# Changing a nanobody at the surface of a ParE-like toxin

The starting design was a 122-residue nanobody set against a bacterial ParE-like toxin from a type II ParDE toxin-antitoxin system. Every structure and outcome here was computed, not measured.

Target: MSRRLLFLPDARREFLSAVALYEEARPGLGAEFARAVEQAAGRALAFPRSGEPSVADTRCVGVAGFPFSLSYRSQGDGALLVLAVARPSRWNYWGGVTRRG

Starting nanobody: QVQLQESGGGLVQAGGSLRLSCAVSGSVSNIIFEDWYRQAPGKQRELVASLYSNGNTDYADSVKGRFTITRDNAKNTVYLQMNSLKPEDTAVYYCHATEVSRGSPRPNIPYWGQGTQVTVSS

In silico complex, binder last:
């Protein structure tokens, strides 16, 4: 089975909210953000240990060109679970990503 | 150019309150994030509160229920109301904003204030 990329509901809401914010600020920028997130998630899926280690067995990968990161955890079946799409300092202080899972 | 100027820091007793102000001046256009960060000695700078262009807010868990971020559009000023202050809130507080450039290939432009010291005595 191919590796799967899964977004928790909170991460999906964060992603879509950011897309909307960027698109409203500049037409087309929401699409650019979405592509950058997809590229970051693809890199994490291909190289799960490349992300910077964080709390609760999570890792973070940056979204190139944007002040966002993905917080993720590898699943035992090869799937990658995105726990948050947020600016990096948020995860250290806004309640651990484990409360979302 | 956008300039951010913090004020309102100082010494306060535990349990007290302070309001920080961040005056935003210059050519203001597409600000999408307005934030307060803080950095205590020997610690990482941490995001404390965020105000998004759609009016939504977010807070660090350590300050939820005690801190409130607001904006006065007429004065072009962002506030951080800090209530029930604790010694662990002692830090330099920084105002931060992110502008989306209109037609530049670099879409996110960050601006930082110089910081204002908040000291909470026990």
């Amino acid at each position: 089975m191919s590796r799967r990329l899964l977004f928790l509901p909170d991460a999906r809401r964060e992603f879509l909210s950011a897309v909307a914010l960027y698109e409203e600020a500049r037409p087309g920028l929401g699409a650019e953000f979405a592509r950058a997130v997809e590229q970051a998630a693809g890199r994490a899926l291909a190289f799960p240990r490349s992300g910077e280690p964080s709390v609760a067995d999570t890792r973070c990968v940056g979204v190139a060109g944007f002040p966002f990161s993905l917080s993720y955890r590898s699943q035992g079946d090869g799937a990658l679970l995105v726990l948050a799409v947020a600016r990096p300092s948020r995860w250290n202080y806004w309640g651990g990503v484990t409360r979302r899972g | 150019q956008v300039q951010l100027q913090e004020s309102g820091g100082g010494l306060v007793q535990a349990g007290g309150s302070l309001r920080l102000s961040c005056a935003v001046s210059g050519s203001v256009s597409n600000i999408i994030f307005e934030d307060w960060y803080r950095q205590a000695p020997g610690k990482q700078r941490e995001l404390v509160a965020s105000l998004y262009s759609n009016g939504n807010t977010d807070y660090a868990d350590s300050v939820k229920g005690r801190f409130t971020i607001t904006r006065d559009n007429a004065k072009n000023t962002v506030y951080l109301q800090m209530n029930s202050l604790k010694p662990e809130d002692t830090a330099v507080y920084y105002c931060h904003a992110t502008e989306v450039s209109r037609g530049s290939p670099r879409p996110n432009i960050p601006y930082w204030g110089q910081g204002t010291q908040v000291t909470v005595s026990s």

Residues are numbered sequentially along each chain, not by an antibody scheme. In CDR1, the binder's F33 lay against target Y22, F68 and R87, and its D35 formed a salt bridge with that arginine. CDR2 met the target helix at L21, while CDR3 covered target Y22, A25, R26 and L29 and reached the loop at G65 and P67. The framework touched the toxin's tail around W94.

## Trial 1: D35E + Y59F

Binder D35 paired with target R87, and binder Y59 grazed target W94. With both changed, the design ranked about the same, and the baseline stood. E35 kept the salt bridge, F59 made no steady contact, and binder S50 lost its hydrogen bond to R87. The arginine apparently accepted either length of acid.

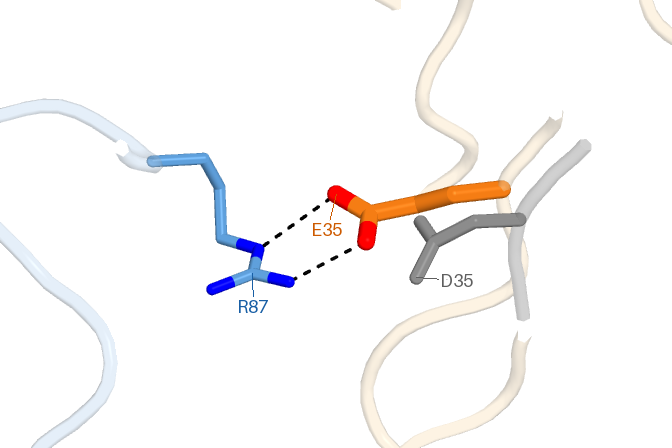
D35E beside target R87, with the old side chain gray, the new one orange and the target blue. These views use one predicted model apiece and draw its polar contacts as dashes; the description keeps to bonds found in a majority of the models.

## Trial 2: R102Q + G103S

Both CDR3 residues only brushed target R26. The variant scored above the start and became the baseline. Q102 hydrogen-bonded to the backbone of target A25, S103 remained peripheral, and framework Q44 gained a hydrogen bond to target R90. A neutral amide may suit the neighborhood of R26 better than another positive charge, though neither change was tested alone.

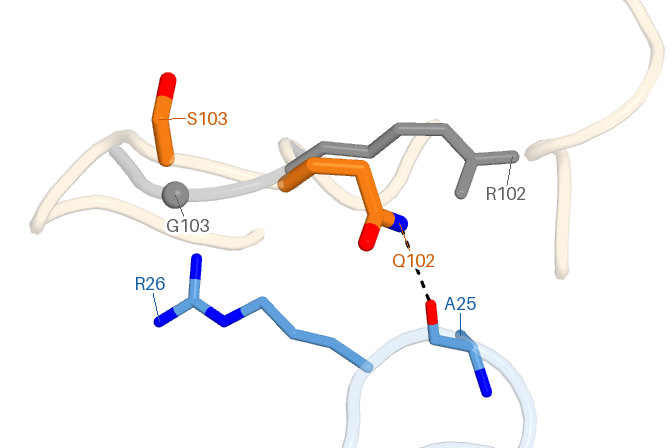
R102Q + G103S near target A25 and R26.

## Trial 3: Q102W + S103A

Binder Q102 held the backbone of target A25, with S103 at the edge of target R26. Computed binding went down, so the baseline stayed. W102 lay against target R26 and P27, A103 had no lasting contact, and the bonds to A25 and from binder Q44 to target R90 disappeared. The ring's packing seemingly did not repay those losses.

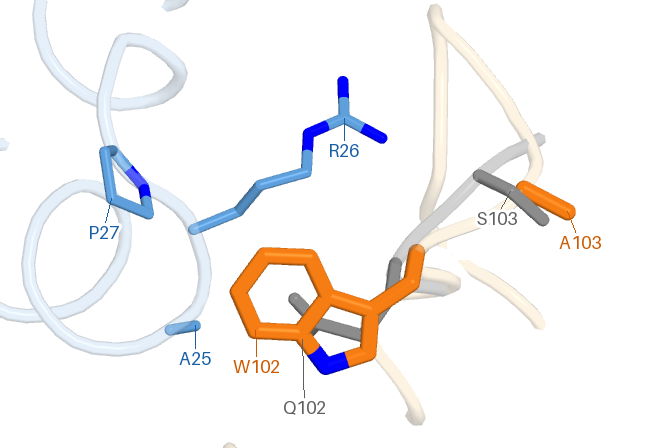
Q102W + S103A with target A25, R26 and P27.

## Trial 4: F33Y + Y59F

Binder F33 sat against target Y22, F68 and R87, whereas Y59 had no steady partner. This pair ranked worse and was dropped. Y33 kept F68 and R87 but lost Y22, and target R90 traded its bond with binder Q44 for contacts with binder L47 and D58, including a salt bridge. Since Y59F had been part of a neutral pair, the likelier cause was the added hydroxyl at 33, in a largely nonpolar site.

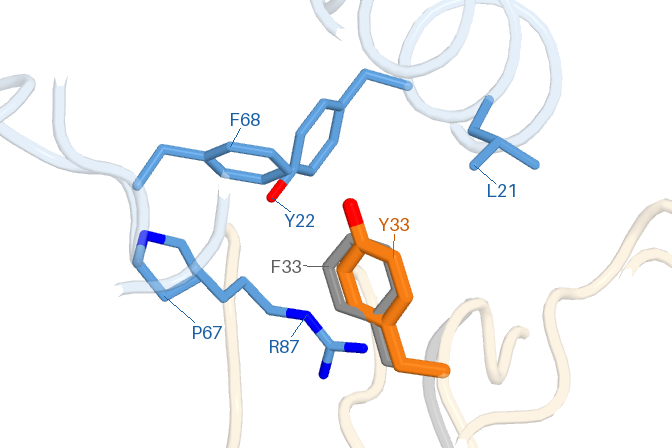
F33Y among target L21, Y22, P67, F68 and R87.

## Trial 5: I32Q + S101R

Binder I32 rested on target Y22, and the backbone of binder S101 hydrogen-bonded to target R26. The variant scored far below the baseline, with no reliable placement on the toxin, and was discarded. Glutamine may have spoiled a hydrophobic contact, or the new arginine may have been repelled by R26.

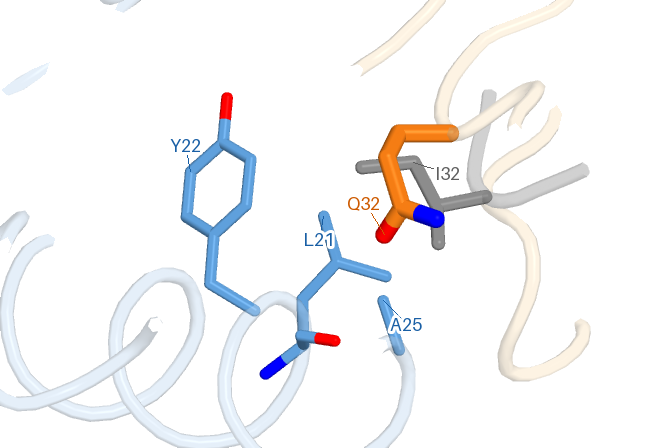
I32Q near target L21, Y22 and A25.

## Trial 6: D58E + N108L

Binder D58 had no steady contact in the baseline, while N108 hydrogen-bonded to target Y22 and the G65 backbone and packed against Y22 and P67. Computed binding hardly moved, and the baseline was retained. L108 exchanged those bonds for nonpolar contact with target Y22, F66 and P67, and binder F33 also reached P67. E58, however, came close to the like charge of target E14, which may have canceled a gain in packing.

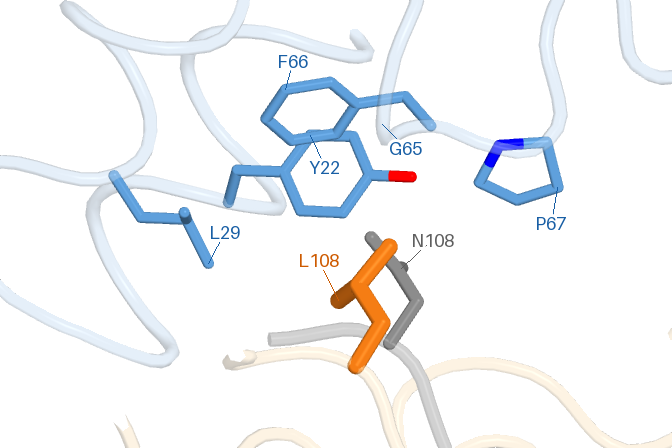
N108L with target Y22, L29, G65, F66 and P67.

## Trial 7: I32V + N108L

Here the same asparagine was replaced together with binder I32, which leaned on target Y22. The pair was expected to enhance affinity and became the baseline. The pose shifted: V32 moved onto target L21, L108 met Y22, F66 and P67, and binder F33 added L21 and P67. Binder V100 traded target Y22 for R26, and binder N54 eased off L21. The smaller valine may have let the hydrophobic surfaces settle together, although the absence of E58 could also explain the difference from the previous trial.

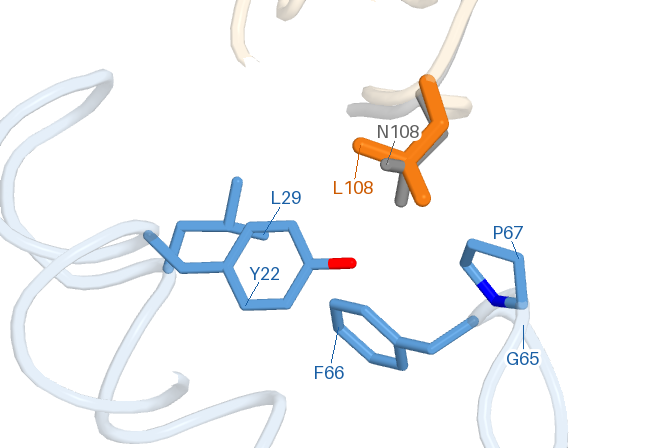
N108L against target Y22, L29, G65, F66 and P67.

## Trial 8: V100A + S101G

Binder V100 covered target A25, R26 and L29, next to the backbone bond from S101 to R26. Trimming both sent computed binding sharply down and left no dependable pose, so neither was kept. Alanine probably filled the space poorly, and glycine may have loosened the loop.

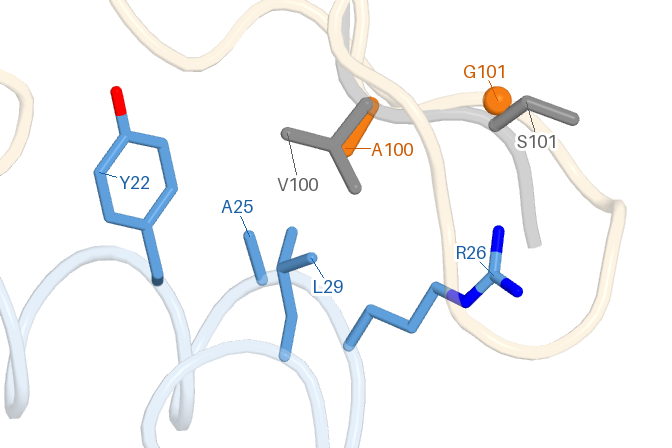
V100A + S101G laid onto the earlier design's pose, with target Y22, A25, R26 and L29.

## Trial 9: N30G + E34N + P105R + P110D

Of these binder residues, only N30 had a steady contact, packing against target A25 and bonding to its backbone. The variant ranked better, and all four changes entered the baseline. D110 now lay against target W91 and binder Q102 against target R26, while G30, N34 and R105 had no lasting partners. Removing two prolines may have let CDR3 fit more closely, but the contacts cannot assign the credit.

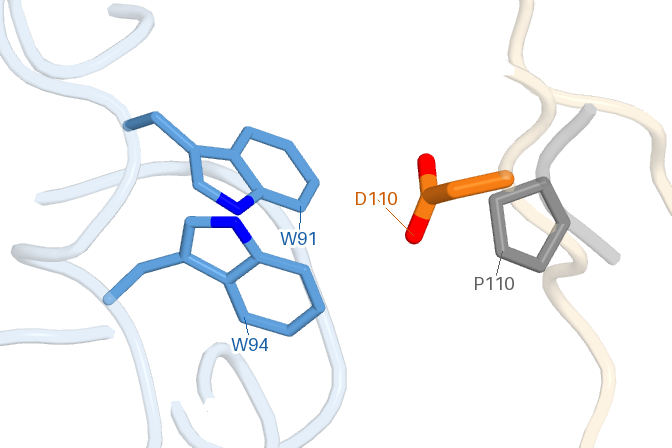
P110D near target W91 and W94.

## Trial 10: F33Q + D35H + S101P + L108A

Binder F33 now touched target L21, Y22, P67, F68 and R87. Binder D35 paired with R87, S101 bonded to target R26, and L108 met target Y22 and F66. Changing all four was expected to reduce affinity greatly, and the variant, lacking a credible pose, was dropped. Hydrophobic bulk, a salt bridge and backbone freedom went at once, so no single cause stands out.

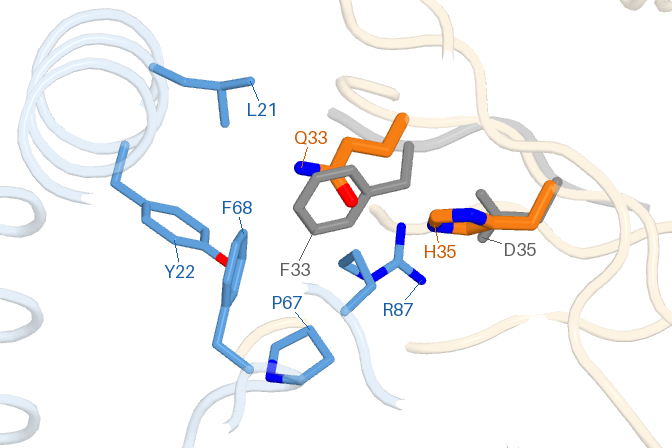
F33Q + D35H laid onto the earlier design's pose, with target L21, Y22, P67, F68 and R87.

## Trial 11: F33W + P107S

Binder F33 occupied its pocket between the target's helix and loops, and binder P107 rested on target L29. The pair ranked far worse, could not be placed with confidence, and was set aside. Tryptophan may have been too large, while serine gave up proline's rigidity and nonpolar surface.

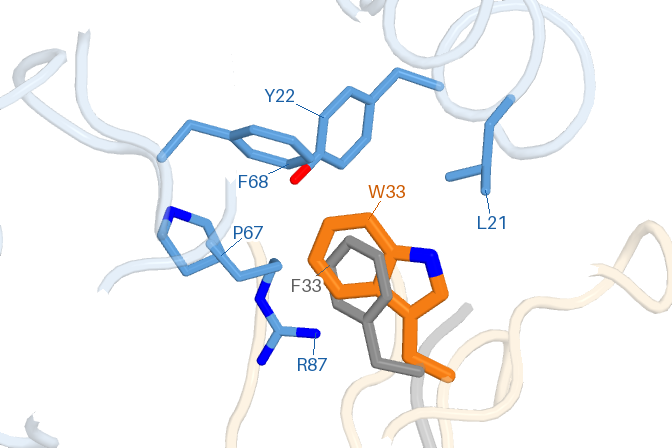
F33W laid onto the earlier design's pose, among target L21, Y22, P67, F68 and R87.

## Trial 12: F33Y + N54L + H96F + P107T

Along with F33 and P107, this trial changed binder N54, which skimmed target S17 and L21, and H96, which packed against target W91. It scored far below the baseline and was rejected. The nanobody took a different pose, with Y33 on target R90, L54 on S17 and A20, F96 just reaching R87, and T107 free. The new contacts apparently could not replace the aromatic pocket.

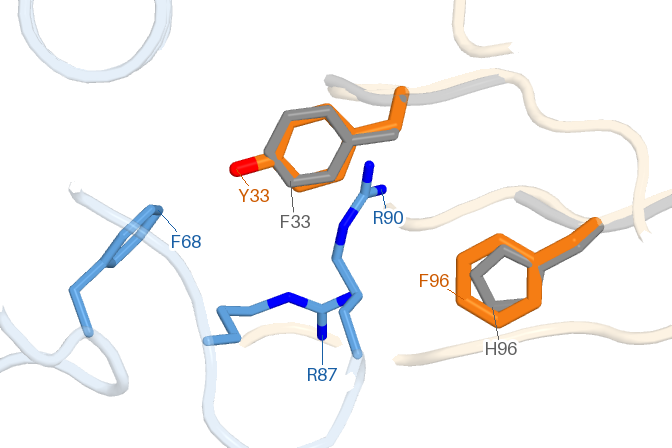
F33Y + H96F with the old binder laid onto the new pose, near target F68, R87 and R90.

## Trial 13: S104N + L108V

Binder S104 lightly touched target R26, and L108 lay on target Y22 and F66. Computed binding fell steeply, leaving the baseline in place. N104 found no partner, and V108 kept both aromatics, but the pose shifted. Binder P107 gained target G65 and F66, while binder V32, Y37 and Q44 lost target L21, W91 and R90, respectively. The shorter valine may have drawn the loop inward at the expense of distant contacts.

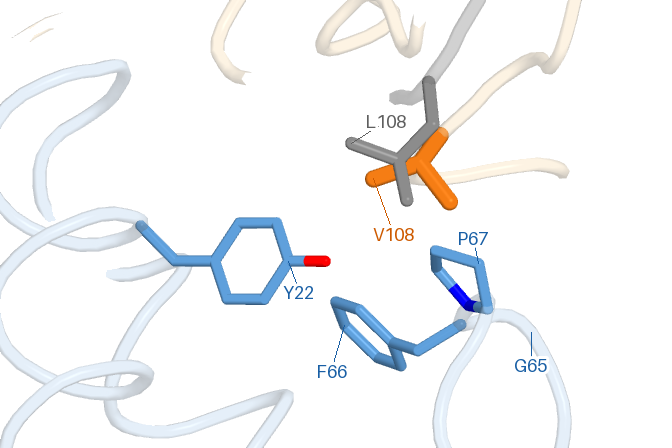
L108V with target Y22, G65, F66 and P67.

## Trial 14: F33H + S101D

These changes replaced the binder's pocket phenylalanine and the serine whose backbone held target R26. The design ranked much worse, had no trustworthy pose, and was not kept. Histidine is probably too polar for the pocket, and any attraction between aspartate and R26 failed to rescue the pair.

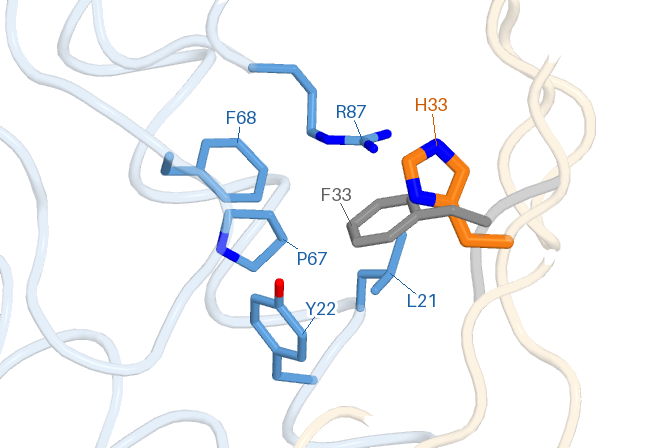
F33H laid onto the earlier design's pose, among target L21, Y22, P67, F68 and R87.

## Trial 15: F33W + D110I

The ring of binder F33 was enlarged, and binder D110, which lay against target W91, became hydrophobic. This variant scored far below the baseline, without a settled pose, and was discarded. A second large drop with tryptophan, alongside a different change, pointed toward crowding at 33.

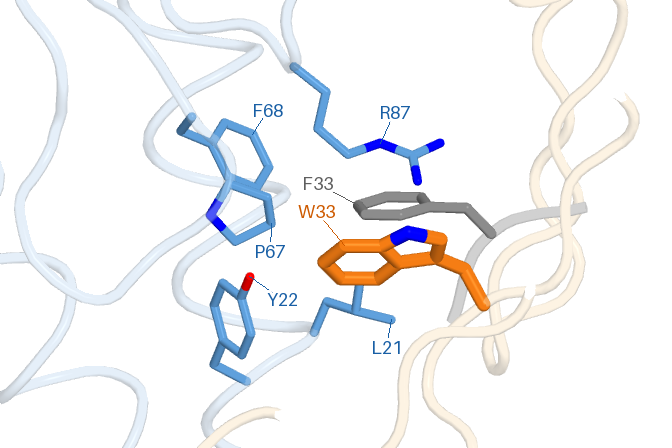
F33W with target L21, Y22, P67, F68 and R87.

## Trial 16: S50L + N56D + R106I + L108F

Binder S50, N56 and R106 only grazed target R87, S17 and V97, respectively, while L108 packed against target Y22 and F66. The set was expected to reduce affinity substantially and was dropped. With no reliable pose the cause is uncertain, but phenylalanine may have overfilled leucine's place, or L50 may have crowded R87.

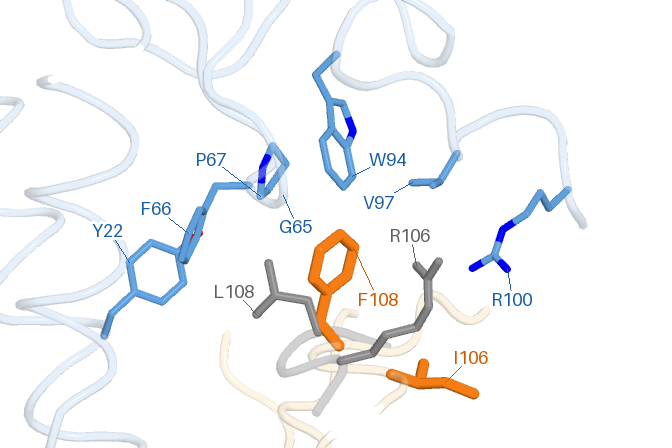
L108F + R106I laid onto the earlier design's pose, with target Y22, G65, F66, P67, W94, V97 and R100.

## Trial 17: V32D + N56D

Binder V32 sat on target L21, and binder N56 brushed target S17. With two aspartates, computed binding dropped a long way, no convincing pose emerged, and the baseline held. Burying a charge against leucine would be costly, although N56D appeared in the previous large drop too and cannot be cleared.

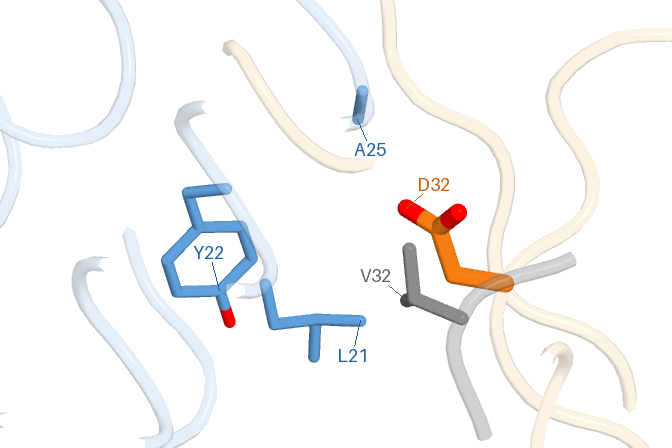
V32D near target L21, Y22 and A25.

## Trial 18: F33V + P107E

Binder F33 filled the pocket beside target Y22 and F68, and binder P107 covered target L29. Their replacements ranked far worse, gave no dependable complex, and were abandoned. Valine probably left a cavity, while glutamate offered a charge to a hydrophobic partner.

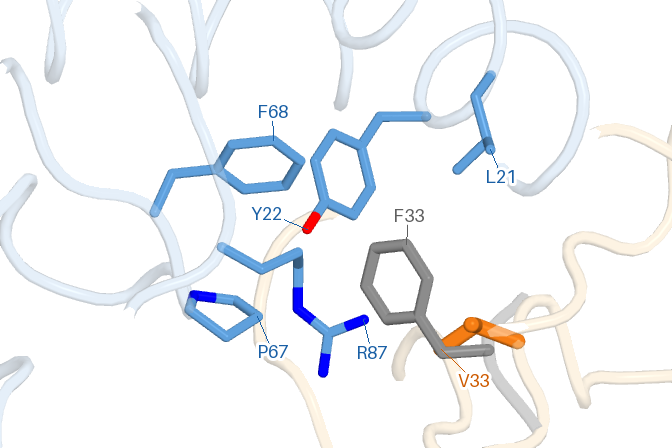
F33V laid onto the earlier design's pose, among target L21, Y22, P67, F68 and R87.

## Trial 19: V32I + Q102R

Both changes restored starting residues, replacing binder V32 on target L21 and binder Q102 on target A25 and R26. The variant scored below the baseline and was not adopted. I32 returned to target Y22, binder N54 regained L21, and R102 lost the bond to A25 and scarcely reached R26. This agreed with the earlier gains, without separating the two positions.

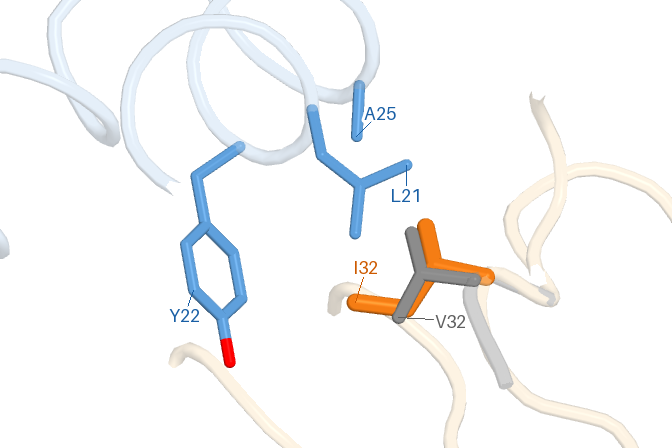
V32I near target L21, Y22 and A25.

## The final design

The best design came from trial 9 and carried N30G + I32V + E34N + R102Q + G103S + P105R + N108L + P110D. It ranked far better than the start, and its interface was predicted with confidence.

Final nanobody: QVQLQESGGGLVQAGGSLRLSCAVSGSVSGIVFNDWYRQAPGKQRELVASLYSNGNTDYADSVKGRFTITRDNAKNTVYLQMNSLKPEDTAVYYCHATEVSQSSRRPLIDYWGQGTQVTVSS

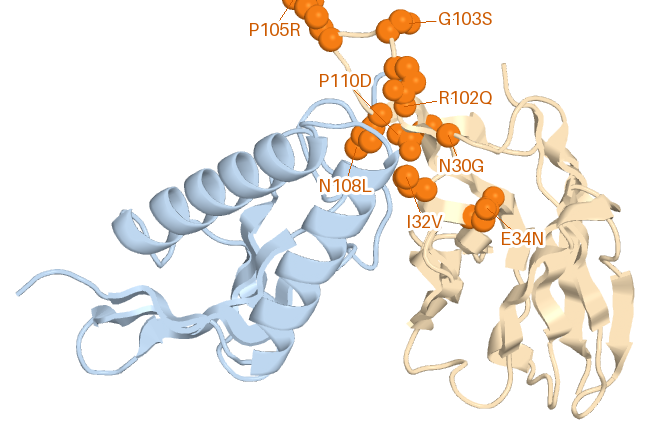
The final complex, with the target pale blue, the binder pale orange and the side chains that differ from the start as orange spheres.

## What this target wants from a binder

The predictions favored a closely fitted hydrophobic center. Phenylalanine at binder 33 spanned target L21, Y22, P67, F68 and R87, and every variant replacing it ranked lower, though each carried other changes. Around it, the favored binder residues were valine at 32 on target L21, leucine at 108 on Y22 and F66, valine at 100 on A25, R26 and L29, and proline at 107 on L29.

At the rim, the models favored an acid at binder 35 for target R87, serine at 101 with its backbone bond to R26, and glutamine at 102 for the A25 backbone. In the final complex, binder Y37, H96, D110 and W112 surrounded target W91, framework Q44 bonded to target R90, and binder R45 and L47 paired backbone to backbone with target W91 and S89.

The predictions argued against resizing the central side chains, putting charged or polar groups on the hydrophobic patch, and placing another arginine beside target R26.